Mutating an antibody against a Rieske domain protein

The starting design is an antibody Fv, made of a VH and a VL chain, that sits against the loops of a Rieske domain-containing protein from Pseudomonadota. All structures and binding outcomes here are computed, not measured.

Target sequence: MSFERGIVLAQLDALQDPGALVVVPHPDEPFASILLTRKGDRIAAFRNKCPHAGYPLQRSDGRVMVQEGRYIVCAAHGASFGIEDGRCAGGPCNNGDALERIAIVVRDGVVRVA

Starting design: VH: QVQLQHSGGGLEQPGGSLRISCAASGFTLSNVYMSWVRQAPGKGLQWVSTINTANGQTHYADSVRGRFTVSRDTSKNMVYLQMNSLRVEDTALYYCVKWDAIDVFWGQGTLVTVSS VL: DIQMTQSPATLSVSPGETVTLSCRASQSVEQYLAWYRHKAGQAPMILVSGASNRASGAPARFSGSGYGTEFTLTITSLQSEDFAVYYCLQYKKVSLTFGQGTKVEVK

Here is the predicted structure of the unmutated complex.
Amino acid sequence: MSFERGIVLAQLDALQDPGALVVVPHPDEPFASILLTRKGDRIAAFRNKCPHAGYPLQRSDGRVMVQEGRYIVCAAHGASFGIEDGRCAGGPCNNGDALERIAIVVRDGVVRVA
Amino acid sequence: QVQLQHSGGGLEQPGGSLRISCAASGFTLSNVYMSWVRQAPGKGLQWVSTINTANGQTHYADSVRGRFTVSRDTSKNMVYLQMNSLRVEDTALYYCVKWDAIDVFWGQGTLVTVSS
Amino acid sequence: DIQMTQSPATLSVSPGETVTLSCRASQSVEQYLAWYRHKAGQAPMILVSGASNRASGAPARFSGSGYGTEFTLTITSLQSEDFAVYYCLQYKKVSLTFGQGTKVEVK
């Protein structure tokens, strides 16, 4: 599913720094989810789908694992991705693999699809 | 080991109320979807309601909207279905169902009978 | 609502045979399809989720395949407990929908 421009994803203050948060913009489609990441002033968004096997990245308790303030770790098989660029950084992902980026804008403390 | 333990079923009159419960163990009610699904005598399975346990958002089949309320208590790992204004057609075996992107699990069900 | 259509409605087979059951969705459910075996008076027993992932505790003779709108369940070497009704379920949307079932009965 593509995401319409302007959809609100989160309030910026709901996102820990550094941190990551999974959101579901369309409540009736639970697996069309977006991974938001934050490190300092850098806010990024990715499709919540690990390239290794297509699983969502969060743990069963909903938390996203962030290591060293630098890496998002997929809960299913341990693949690591850079928190800012979503690129494979280790584990069972190949060099060149990356999370699919979703364009966003942050305005007035609100993160939206661009 | 995922387990879903039902309670609260029974006999009610039309227009009455009943609350049924689903106690979860082996996982936390924090990032899963919990649904109520029912099977009336001689009928197929019918979706009743869903709750997103992460944020409490709820969804209902048209046949129960306004009469039934699904809720959760994450501290007790419980899901509830409050059934008001019961009708004879609500008579069914009610299952709670845990699901996410990976897995789907069913409880054993609890019987709700509505008759005058 | 996403309609789920199963075929055949009834399948008469002998123990030890291999069978394939079909499930069709009225619109794409991607991989979000599950298969259950259901015997009267019992909870549905999950066999496959995610279209092709065998559930923990499901016998190895069950396998699922498909993506989008067309799905199959294959049961190799049918055992006596496999004579039951089989359902597919889509969970792409929070409003779950179910196929009408395929009854597998002894010939």

Numbering runs sequentially along each chain, without an antibody scheme. The target's Pro30 touches VH Tyr33, VH Trp99 and VL Val94, while its Phe31 lies among VH Trp99, VH Ala101, VL Tyr32 and VL Tyr91. Nearby, VH Gln57 and His59 rest on target Pro27, VL Lys93 meets target Glu29, and VL Val94 forms a backbone hydrogen bond with target Asp28. VH Ala101 also reaches target Pro56, and VH Asn31 touches target Asp61 and Gly62.

Problem: Should we worry about what VL Y32G does to binding?

Solution: Yes, binding is predicted to worsen sharply. Tyr32, in CDR-L1, rests against target Phe31. Glycine has no side chain to offer that ring, and the mutant cannot be placed on the target with confidence. Tyrosine stays.

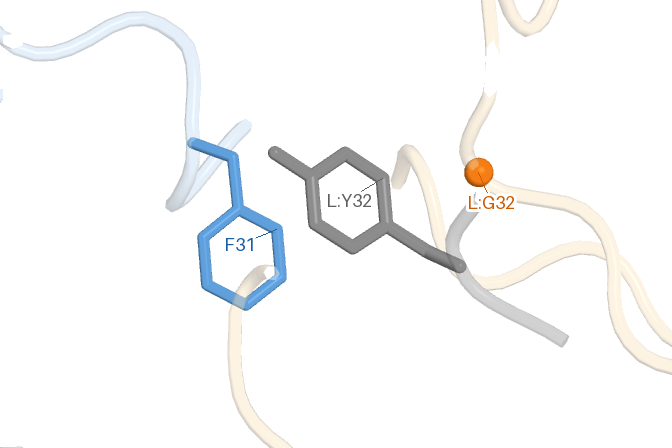
VL Y32G beside target Phe31, with the old side chain in gray, the new residue in orange and the target in blue. In every panel, a dashed line is a polar contact in that particular model; a bond that most other predictions lack is treated as absent in the text.

Problem: Compared with the best design so far, does VH A101P improve binding?

Solution: No, predicted binding declines, so alanine stays. Both residues touch target Phe31 and Pro56 from CDR-H3, so the contacts do not explain the drop. Proline may restrict the loop's backbone unfavorably.

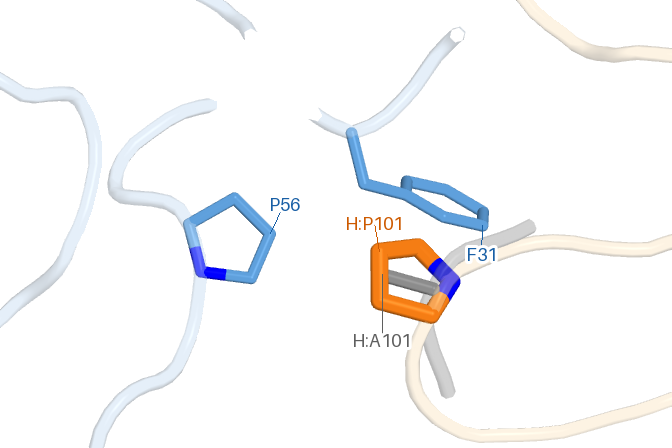
VH A101P with target Phe31 and Pro56.

Problem: Is VL Y32S an upgrade or a downgrade for binding?

Solution: A large predicted downgrade, and it is dropped. As with glycine, no reliable binding arrangement emerges. Small, polar serine probably cannot supply the nonpolar surface that tyrosine presents to target Phe31.

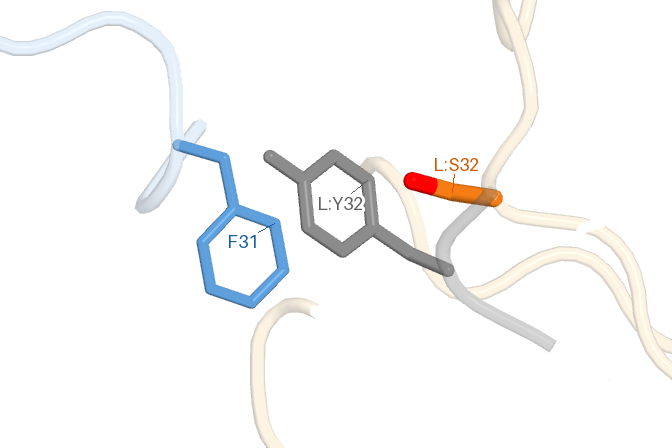
VL Y32S with target Phe31.

Problem: Does the VH N31S mutant retain less affinity than the best design so far?

Solution: No, its predicted affinity is about the same. Asparagine in CDR-H1 leans on target Asp61 and Gly62. Serine still touches Asp61 and hydrogen bonds to the target backbone at Ser60 and Gly62. Such bonds may merely replace bonds to water, and the mutation is not kept.

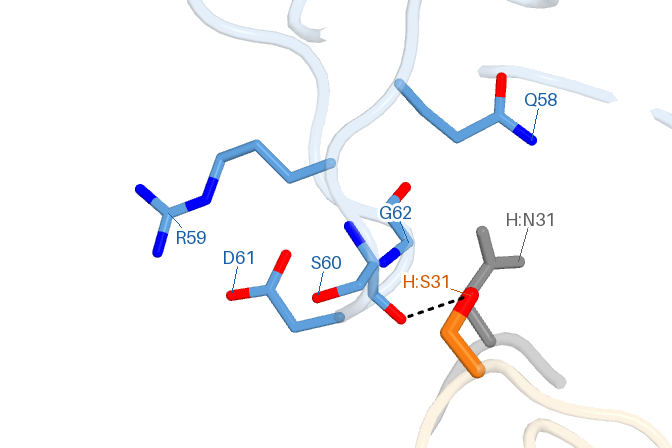
VH N31S with target Ser60, Asp61 and Gly62.

Problem: Might VH Q57I be expected to bind more poorly?

Solution: No, predicted binding is similar. Isoleucine only grazes target Pro27, where glutamine rests from CDR-H2, but VH His59 picks up a contact with target Asp28. The changes may offset each other, and glutamine stays.

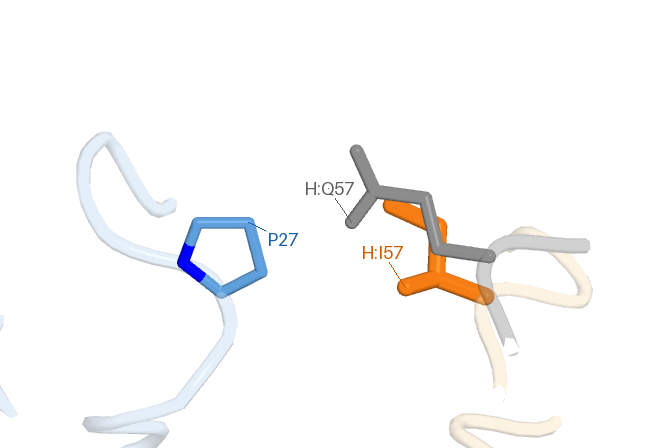
VH Q57I with target Pro27.

Problem: Suppose we swap in VH A101F. Would that be an upgrade?

Solution: Yes, a predicted upgrade. Phenylalanine keeps alanine's contacts with target Phe31 and Pro56 and extends to target Gly54 and Tyr55. Its broad ring plausibly suits this patch of aromatic and proline rings, covering surface that a methyl group cannot reach. This mutant becomes the best design so far.

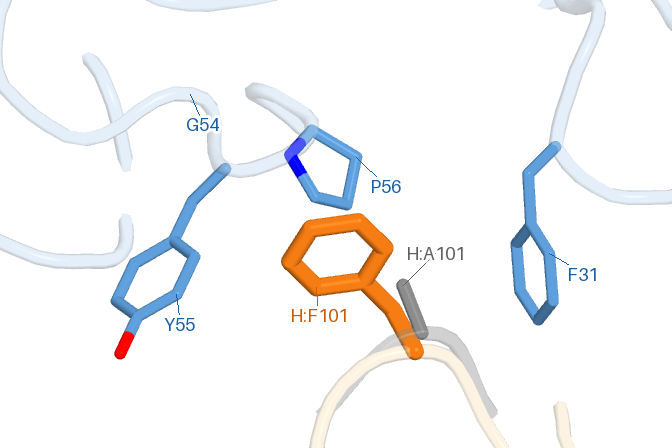
VH A101F with target Phe31, Gly54, Tyr55 and Pro56.

Problem: Is VH Y33F any cause for concern over binding?

Solution: Yes, binding is predicted to worsen, so tyrosine stays. The ring in CDR-H1 still meets target Pro30 and now touches target Phe31 too, but VH Asn31 loses its contact with target Asp61. Only a hydroxyl has been removed, which suggests it helps position the loop.

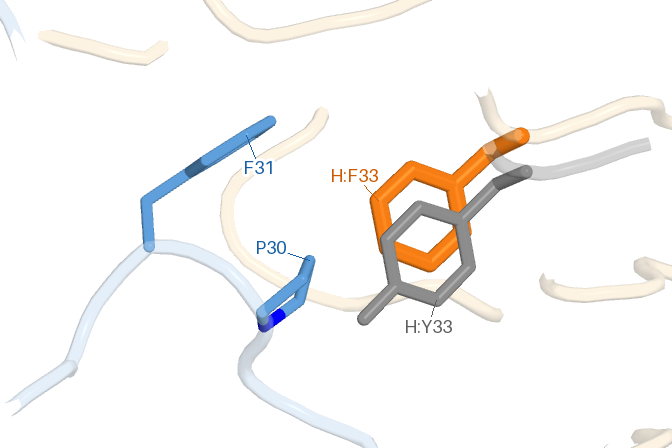
VH Y33F with target Pro30 and Phe31.

Problem: Does VL K92W bind better than the best design so far?

Solution: Yes, predicted binding improves greatly. Lysine in CDR-L3 only brushes target Asp28, Glu29 and Pro30, whereas tryptophan settles against target Met1, Phe31 and Ala32, a nonpolar patch that probably suits its large ring.

CDR-L1 engages as well: VL Glu30 gains salt bridges to target Arg47 and Lys49, and VL Gln31 hydrogen bonds to the backbone of target Gly54. The gain may reflect both the packing and these polar links. Trp92 is carried forward alongside VH Phe101.

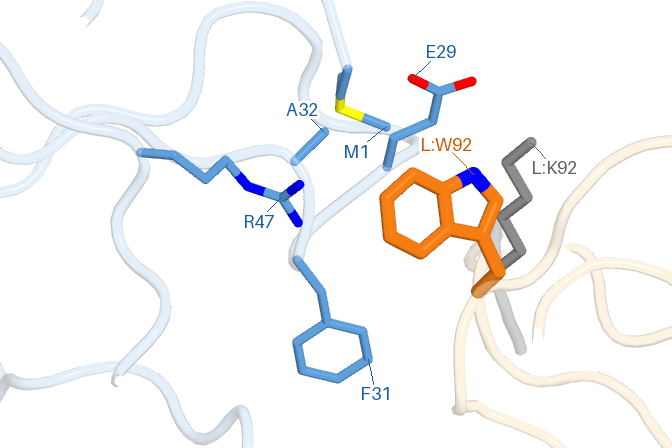
VL K92W with target Met1, Glu29, Phe31, Ala32 and Arg47.

Problem: For binding, is VH I102F a step up or a step down?

Solution: Neither, it is predicted to be a sideways move. Both side chains lie against target Tyr55, and the ring finds no additional partner. Isoleucine seems sufficient at this CDR-H3 position and stays.

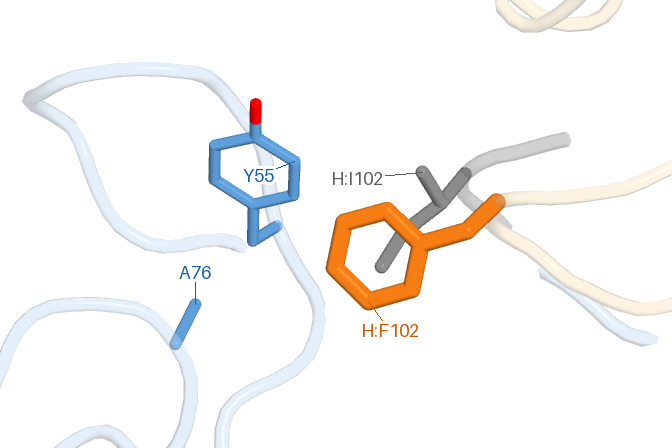
VH I102F with target Tyr55 and Ala76.

Problem: Does VL Y32L hold less affinity than the best design so far?

Solution: No, it is predicted to hold more. Leucine keeps the contact with target Phe31. Taken with the earlier glycine and serine mutants, this suggests that the position needs nonpolar bulk but not necessarily a ring.

The surroundings adjust too. VH Asn31 gains a hydrogen bond to the backbone of target Asp61, VL Gln31 moves its bond from the backbone of target Gly54 to that of Ala53, and VL Tyr91 leaves target Phe31. Leucine may let the antibody seat more comfortably, and it is carried forward.

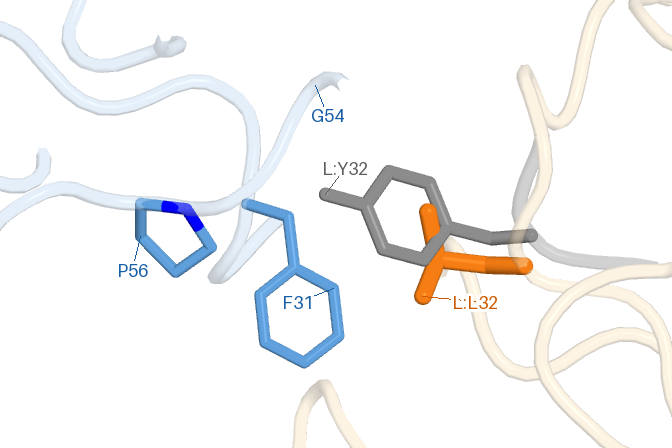
VL Y32L with target Phe31, Gly54 and Pro56.

Problem: Might the VH Y33E mutant bind more poorly?

Solution: Yes, far poorer binding is expected, and no dependable placement on the target is found. Tyrosine offers target Pro30 a flat aromatic face, a common partner for proline. Glutamate removes it and brings a negative charge toward a target loop already carrying Asp28 and Glu29. Either effect could hurt, and tyrosine stays.

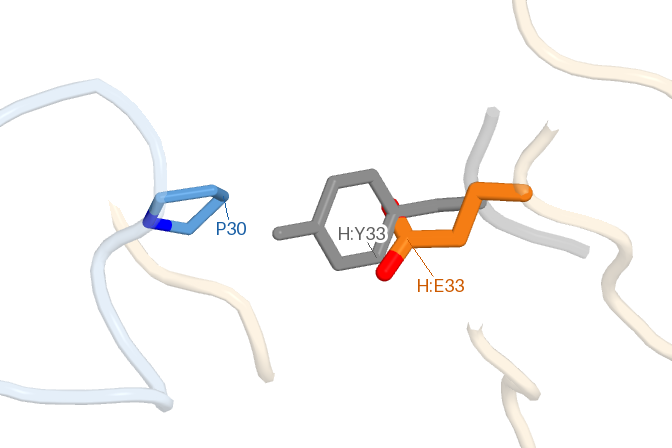
VH Y33E, laid onto the earlier design's pose, with target Pro30.

Problem: Suppose VL V94K goes in. Would that be an upgrade?

Solution: No, a large predicted downgrade, with the mutant's position on the target left uncertain. Valine in CDR-L3 nestles against target Asp28 and Pro30 while bonding backbone to backbone with Asp28. Lysine could in principle make that bond, so its long, charged side chain is the likelier problem, despite the acidic residues nearby. Valine stays.

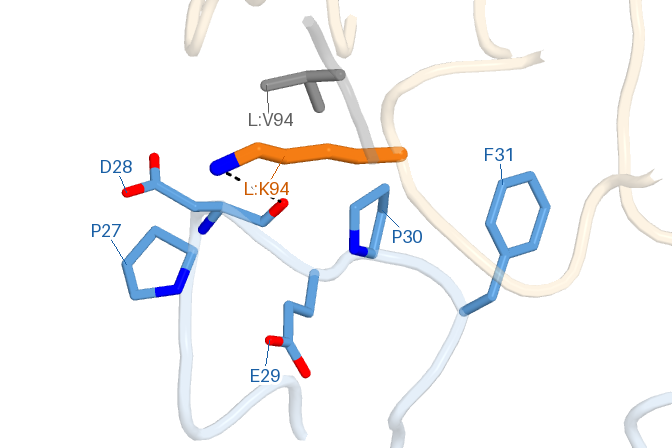
VL V94K with the target loop from Pro27 to Phe31.

Problem: Should we worry about binding with the reversion VL W92K?

Solution: Yes, binding is predicted to worsen. Lysine gives up the packing against target Met1, Phe31 and Ala32 and again only skims Asp28, Glu29 and Pro30. VL Glu30 loses its salt bridge to target Arg47. VH Asn31 gains a contact with target Gly62 but loses its hydrogen bonds to the target backbone at Ser60 and Asp61. Tryptophan appears to support contacts well beyond its own, and it stays.

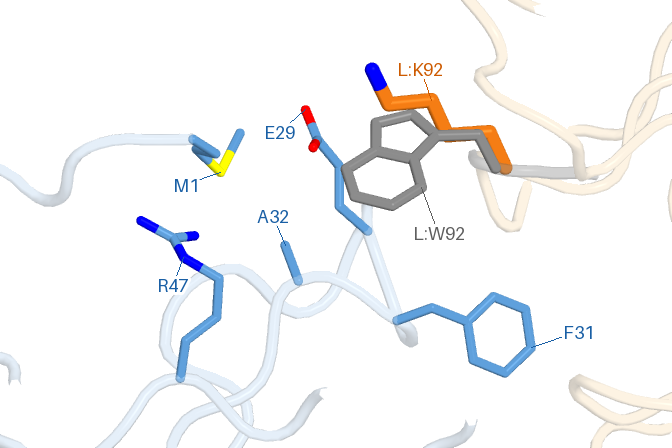
VL W92K with target Met1, Glu29, Phe31, Ala32 and Arg47.

Problem: Against the best design so far, does VH F101L improve binding?

Solution: No, predicted binding declines steeply, so phenylalanine stays. In this design both residues touch target Phe31, Tyr55 and Pro56, so the direct partners do not explain the loss. Elsewhere, VH Asn31 and VL Gln31 lose their hydrogen bonds to the target backbone at Asp61 and Ala53, respectively. A new hydrogen bond from VH His59 to target Asp28 and a contact between VL Trp92 and target Glu29 do not compensate. The flat ring may set the fit in a way that branched leucine cannot.

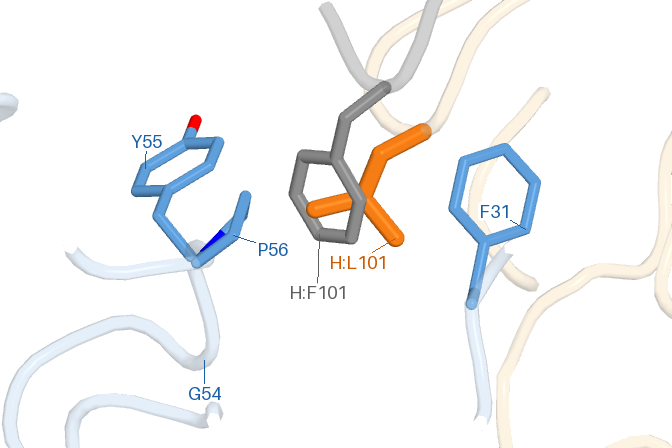
VH F101L with target Phe31, Gly54, Tyr55 and Pro56.

Problem: Is VH D100G an upgrade or a downgrade?

Solution: Neither, predicted binding is on a par. Both residues make only glancing contact with target Phe31 from CDR-H3, which may be why the side chain matters little. VH Asn31 loses its bond to the backbone of target Asp61 at no evident cost. The mutation is not kept.

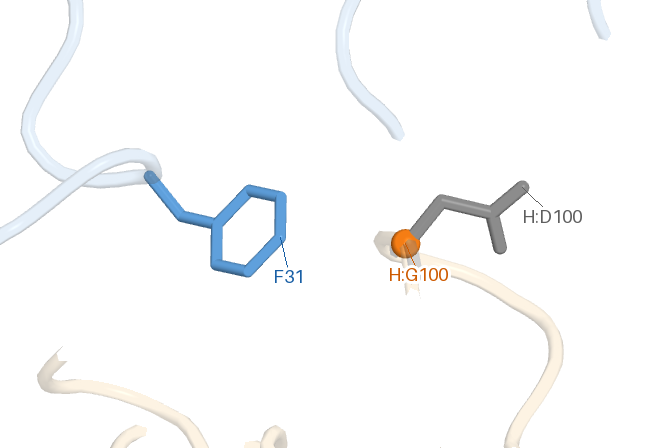
VH D100G with target Phe31.

The best design overall carries VH A101F, VL K92W and VL Y32L. It is predicted to bind far better than the start, with a confidently modelled interface.

Final design: VH: QVQLQHSGGGLEQPGGSLRISCAASGFTLSNVYMSWVRQAPGKGLQWVSTINTANGQTHYADSVRGRFTVSRDTSKNMVYLQMNSLRVEDTALYYCVKWDFIDVFWGQGTLVTVSS VL: DIQMTQSPATLSVSPGETVTLSCRASQSVEQLLAWYRHKAGQAPMILVSGASNRASGAPARFSGSGYGTEFTLTITSLQSEDFAVYYCLQYWKVSLTFGQGTKVEVK

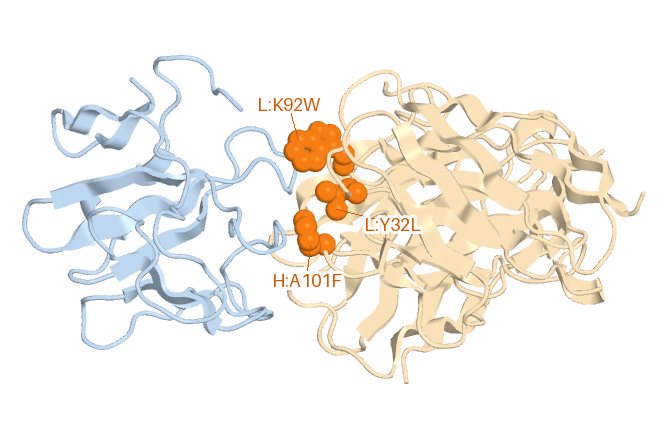
The final complex, with the target in pale blue, the antibody in pale orange and the mutated side chains as orange spheres.

The predictions favor a binder that surrounds target Pro30 and Phe31 with well-fitted, largely nonpolar side chains. That means phenylalanine at VH 101, reaching to target Tyr55 and Pro56, tryptophan at VL 92, reaching to target Met1 and Ala32, and leucine at VL 32. Against target Pro30, they favor tyrosine at VH 33 and compact valine at VL 94. VH Trp99 touches both central target residues, VL Glu30 pairs with target Arg47 and Lys49, and framework VL Tyr67 hydrogen bonds to that lysine, though no mutant tests these three positions.

The predictions disfavor tiny side chains at VL 32, lysine at VL 92 or 94, glutamate or phenylalanine at VH 33, and proline or leucine at VH 101. The substitutions tried at VH 31, 57, 100 and 102 make little difference. Every predicted gain comes from a side chain that touches target Phe31, where shape appears to count as much as hydrophobicity.